The target was the bacterial toxin ParE1/3/4.

Target sequence: MSVRGKRVVLRREAVRSIDDAVDHYLQEAGAAVALKFVAALEEAWRHLRDFPSTGALRYGAELTIPGLRFWPLNKFPYLVFYIEREDEVDVLLVLHGSRDIPASLQADA

Starting antibody Fv, with heavy (HC) and light (LC) chains each numbered sequentially: VH: EVQLVESGGGLVQPGGSLRLSCAASGFTLSKDYMHWVRQAPGKGLEWVAVVLSDVDFYNYADSVKGRFTISADTSKNTAYLQMNSLRAEDTAVYYCSRREDKTSDHLDYWGQGTLVTVSS VL: DIQMTQSPSSLSASVGDRVTITCRASQDTYNKLAWYQQKPGKAPKLLIYSNSKLQSGVPSRFSGSRSGTDFTLTISSLQPEDFATYYCQQVRLTSLSATFGQGTKVEIK

Every structure and binding effect described here was predicted by computation rather than measured.

## Candidate 1

Seemingly, HC T103W + LC T29R had a much lower predicted affinity than our reference, the starting design. HC T103 had only grazed the target's L35, and LC T29 its D23 and L26. The variant could not be placed reliably. Bulkier side chains may have crowded these edges, but neither change was tested alone.

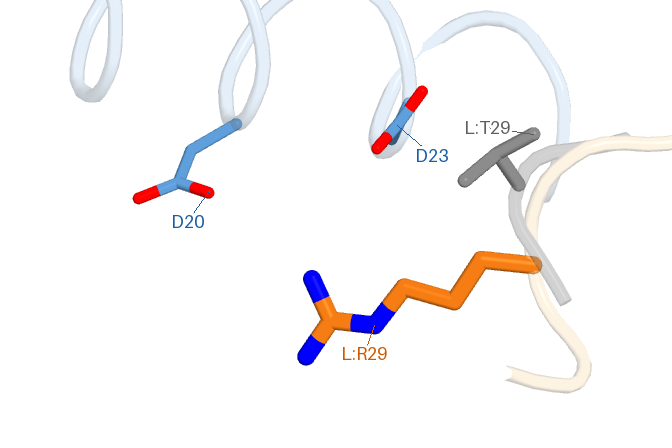
LC T29R, laid onto the reference pose near target D20 and D23, with the old side chain gray, the new one orange and target residues blue. These views use one predicted model apiece and draw its polar contacts as dashes; a bond that most other predictions lack is treated as absent in the text.

## Candidate 2

A note on HC K31T: predicted binding went down sharply. The lysine had merely brushed target R46, and no dependable complex emerged with threonine. So faint a contact did not explain the loss.

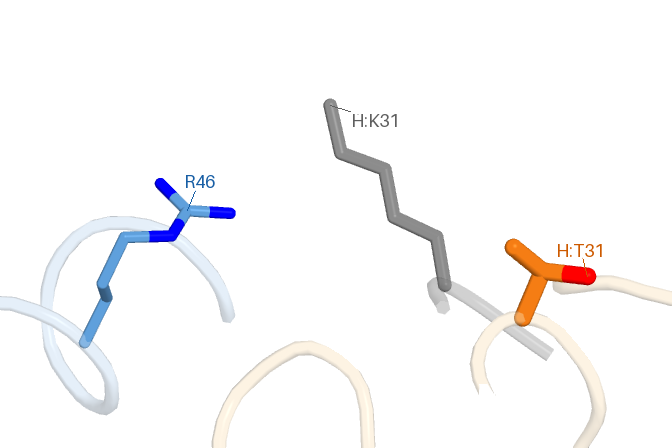
HC K31T with target R46.

## Candidate 3

In our computational screen, LC L93M was predicted to weaken binding greatly. The leucine had nestled against target V22, L26, A34, L35 and V38, a hydrophobic helical surface. Methionine left the binding mode uncertain. Perhaps this patch preferred a compact, branched side chain to a longer, flexible one.

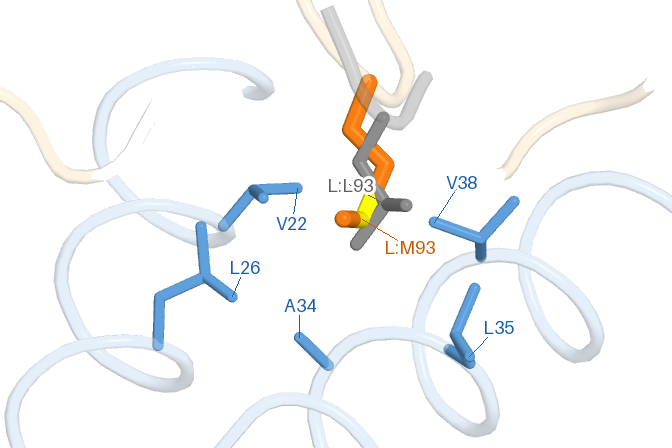
LC L93M with target V22, L26, A34, L35 and V38.

## Candidate 4

The consequence of HC T103S was weaker predicted binding. Serine removed just a methyl group from a residue that hardly reached target L35, yet the model found no convincing fit. Threonine's branching may have helped shape the loop.

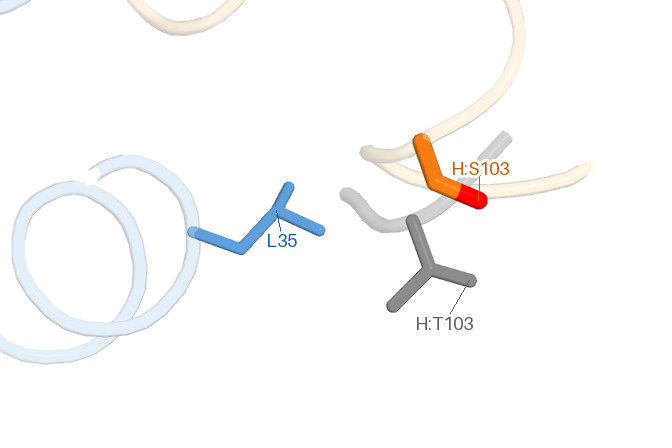
HC T103S with target L35.

## Candidate 5

HC L52F likely disfavored complex formation, and by a wide predicted margin. The leucine had lain at the fringe of target E42 and R46. With phenylalanine the arrangement was unresolved, possibly because a rigid ring lacked room there.

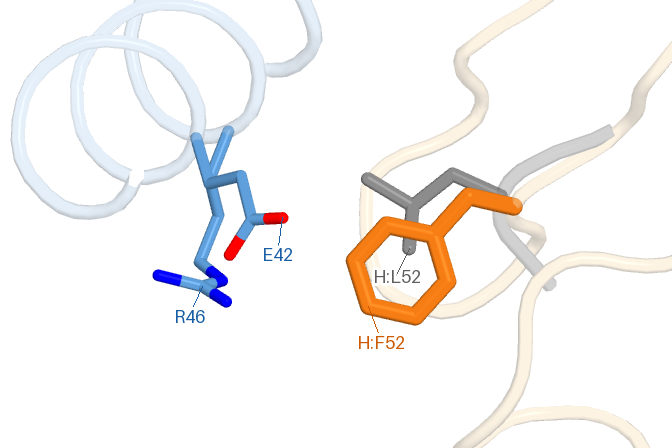
HC L52F with target E42 and R46.

## Candidate 6

Had we adopted HC K31D + D54Q, the target was expected to be held far more weakly. HC D54 had formed a salt bridge with target R46 and a backbone hydrogen bond to R49. No trustworthy structure resulted. Neutral glutamine could not preserve the charge pairing, but replacing HC K31 alone had also been costly, so either change could have been responsible.

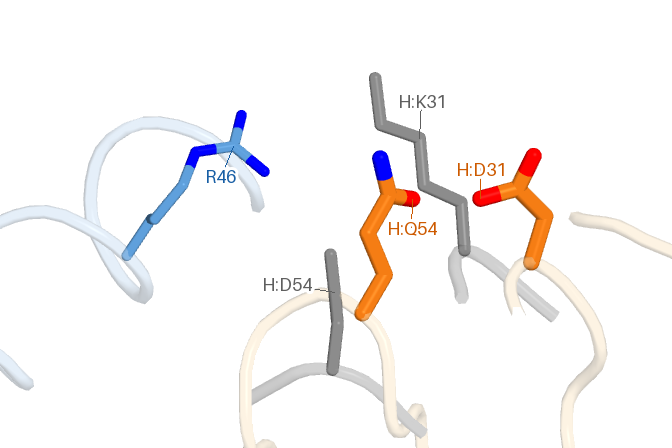
HC K31D + D54Q with target R46.

## Candidate 7

Seemingly, HC V55H + LC T29Y had far less predicted affinity than the reference. HC V55 had rested against target R46 and R49, while LC T29 sat just within reach of D23 and L26. The variant's position remained in doubt. Both changes put a ring in place of a small, branched residue, so crowding was plausible at either site.

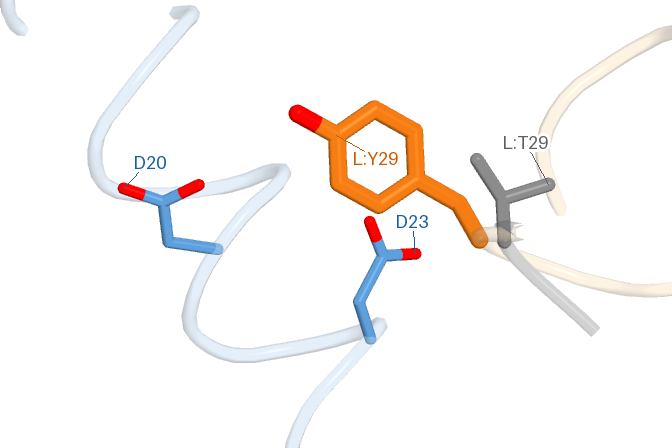
LC T29Y, laid onto the reference pose near target D20 and D23.

## Candidate 8

For LC T94S + S95R, predicted binding went up substantially. LC S94 kept threonine's hydrogen bond to target D19 and its contact with V22, while trading packing on I18 for D19. LC S95 had made no lasting contact, but arginine reached target E42 and formed a salt bridge.

Elsewhere, HC Y58 gained a backbone-to-backbone hydrogen bond with target V8, and HC K102 stopped packing against V38, A39 and E42. The new charge pair was an appealing explanation, although the two changes were never separated. This candidate became the reference.

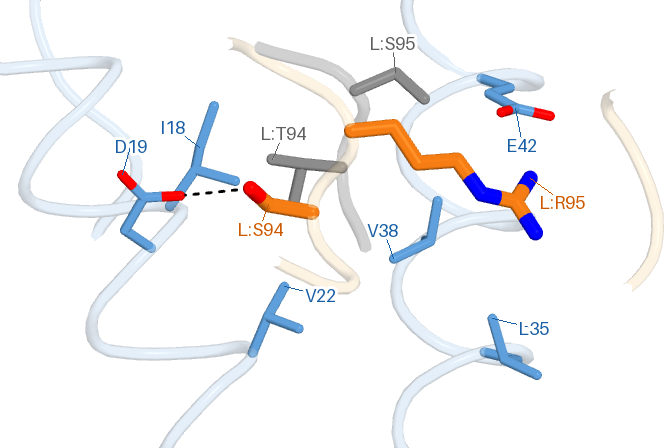
LC T94S + S95R with target I18, D19, V22, L35, V38 and E42.

## Candidate 9

Our screen predicted that HC F57N would weaken binding. Like phenylalanine, asparagine touched target L10 and W45, and it added a hydrogen bond to the backbone of V8. However, HC D56 and Y58 lost their backbone pairing with V8, although HC V55 picked one up. A polar amide probably suited this hydrophobic patch poorly and shifted the loop along the target's strand.

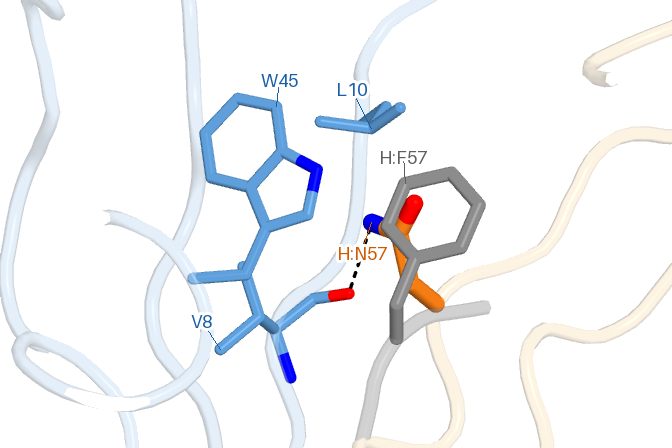
HC F57N with target V8, L10 and W45.

## Candidate 10

The predicted consequence of HC Y58T + LC L96K was greatly weakened binding. HC Y58 had lain along target R7 and V9, and LC L96 against L10, V15 and I18. The complex could not be modelled with confidence. Putting a charge among those nonpolar residues may have been costly, though the tyrosine was lost at the same time.

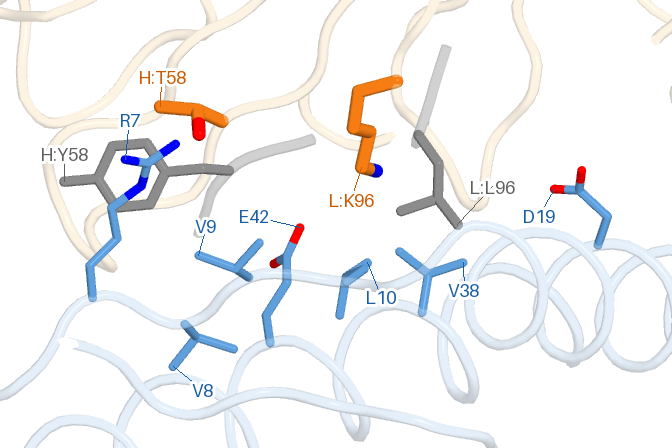
HC Y58T + LC L96K with target R7, V8, V9, L10, D19, V38 and E42.

## Candidate 11

LC Y30H likely left complex formation about the same, according to the prediction. Histidine leaned on target L26 and Q27 just as tyrosine had, suggesting that either ring could cover this spot. We kept the tyrosine.

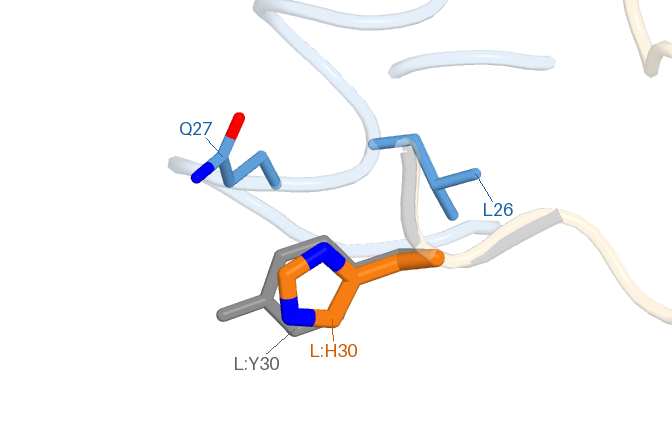
LC Y30H with target L26 and Q27.

## Candidate 12

With LC N31S, the target was expected to be held more weakly. Asparagine had hydrogen-bonded to target D23, whereas serine only skimmed L26. Nearby, LC T29 lost contact with target D23, and LC L93 with target A31. Serine was probably too short to reach the carboxylate, so the reference stood.

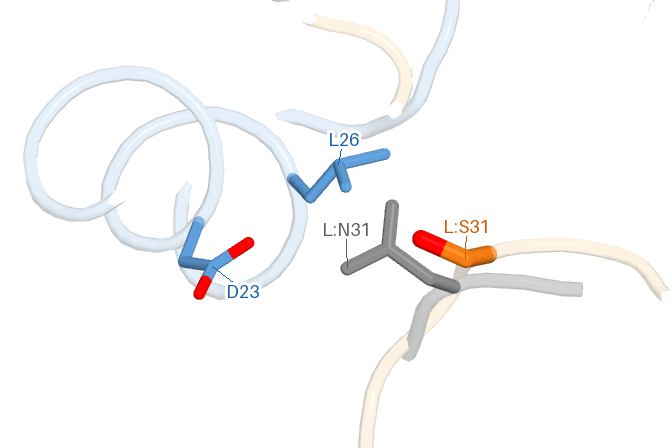
LC N31S with target D23 and L26.

## Candidate 13

The HC D56N variant seemed to bind more tightly than the reference in the prediction. Aspartate had formed a salt bridge with target R49. Asparagine gave that up, but kept the packing on R49 and the backbone pairing with V8. It also touched target V3 and R7 and hydrogen-bonded to the backbone of R4, G5 and K6.

Unlike a carboxylate, an amide can donate hydrogen bonds to backbone carbonyls, which plausibly outweighed the lost charge pair. We carried this change into the reference.

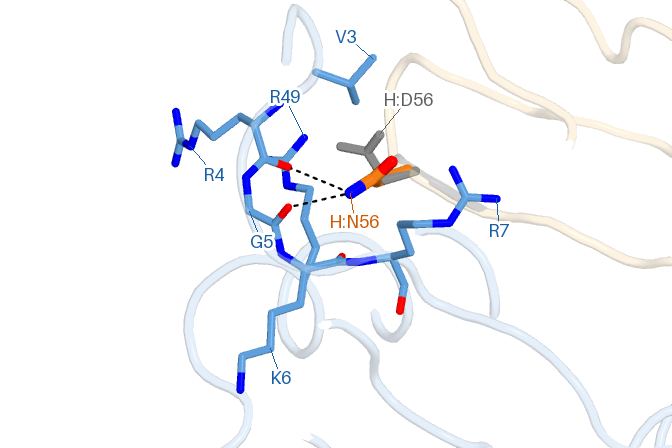
HC D56N with target V3, R4, G5, K6, R7 and R49.

## Candidate 14

A note on LC L33V + L96G: predicted binding went down. Neither residue at LC position 33 engaged the target steadily. Glycine at LC position 96 gave up all of leucine's packing on target L10, V15 and I18. Uncovering that patch was the likelier cause, though an indirect effect of LC L33V remained possible.

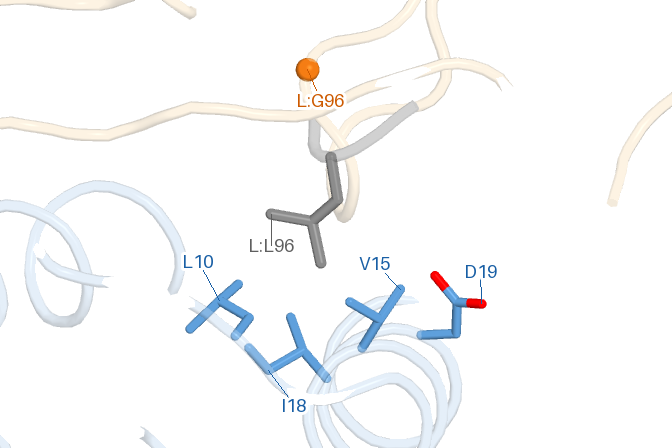
LC L96G with target L10, V15, I18 and D19.

## Candidate 15

In our screen, HC S53W + Y58A was predicted to leave binding essentially unchanged. Tryptophan packed against target V3, which serine had scarcely met. Alanine lost tyrosine's contact with target V9 but retained R7 and the backbone pairing with V8. Either the ring mattered less than the backbone, or tryptophan compensated for it. Neither change was kept.

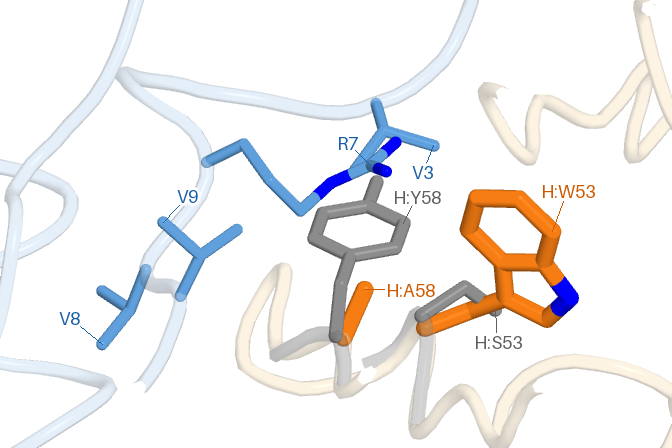
HC S53W + Y58A with target V3, R7, V8 and V9.

## Candidate 16

The consequence of HC F57L was stronger predicted binding. Leucine preserved phenylalanine's contacts with target L10 and W45 and added V8. HC Y58 gained a backbone-to-backbone hydrogen bond with target L10, although HC N56 lost its bond to R4 and HC D101 came close to the like-charged target E42.

Taken with the asparagine result, this suggested that the site wanted a nonpolar side chain, with a smaller one letting the strands pair more fully. This became the reference.

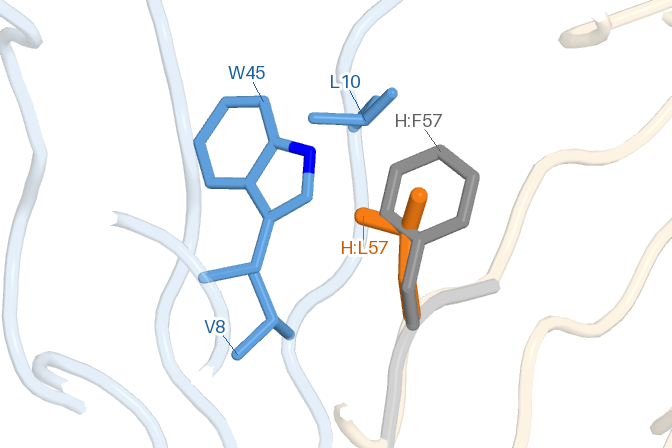
HC F57L with target V8, L10 and W45.

## Candidate 17

LC R92N + L93T was predicted to disfavor complex formation strongly. LC R92 had formed salt bridges with target D19 and D23, whereas asparagine offered only a hydrogen bond to D19. At LC position 93, threonine kept target L26 but exchanged L35 for V22. Lost charge pairing and reduced hydrophobic cover could both have contributed, and we kept neither change.

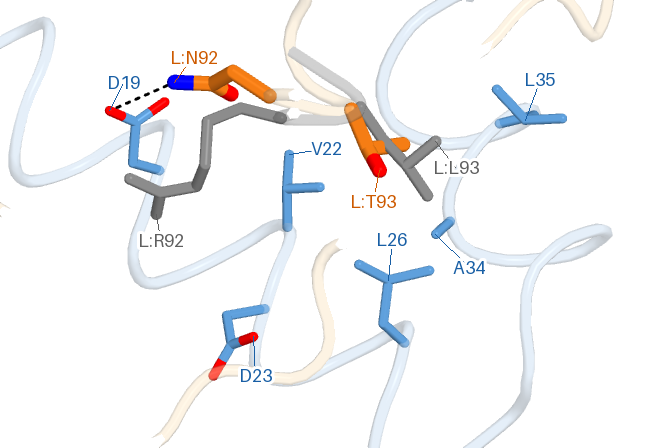
LC R92N + L93T with target D19, V22, D23, L26, A34 and L35.

## The resulting design

The best design was candidate 16, carrying HC D56N + F57L and LC T94S + S95R. It had a confidently modelled interface and was predicted to bind far better than the start.

Final sequence: VH: EVQLVESGGGLVQPGGSLRLSCAASGFTLSKDYMHWVRQAPGKGLEWVAVVLSDVNLYNYADSVKGRFTISADTSKNTAYLQMNSLRAEDTAVYYCSRREDKTSDHLDYWGQGTLVTVSS VL: DIQMTQSPSSLSASVGDRVTITCRASQDTYNKLAWYQQKPGKAPKLLIYSNSKLQSGVPSRFSGSRSGTDFTLTISSLQPEDFATYYCQQVRLSRLSATFGQGTKVEIK

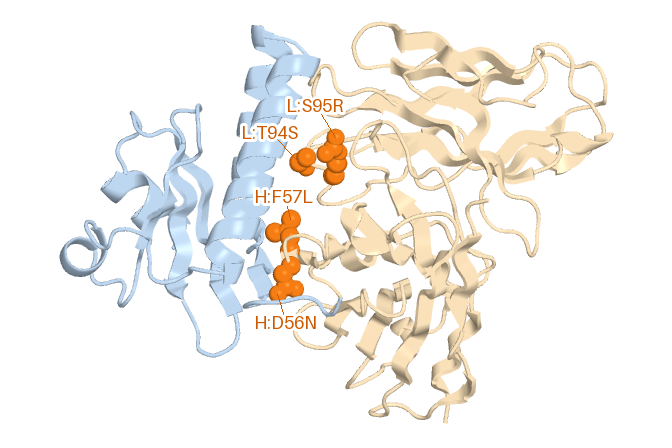
The final complex, with the target pale blue, the binder pale orange and side chains that differ from the start as orange spheres.

## What the target wanted

Along the target's strand, the predictions favored backbone pairing from HC positions 56 and 58 to V8 and L10. They preferred an amide at HC 56 for the preceding target loop, and leucine at HC 57 against target V8, L10 and W45.

On the helices, the favored design placed LC L93 on target L26 and L35, and LC L96 on L10, V15 and I18. Charged and polar partners surrounded them: LC R92 for target D19 and D23, LC N31 for D23, LC S94 for D19, LC R95 for E42, and HC D54 for R46. Either tyrosine or histidine served at LC 30.

The predictions argued against making the hydrophobic anchors polar, stripping them to glycine, or shortening the partners of D19 and D23 at LC 31 and 92. They also discouraged methionine at LC 93, phenylalanine at HC 52, and treating lightly contacting residues such as HC K31 and T103 as free to change.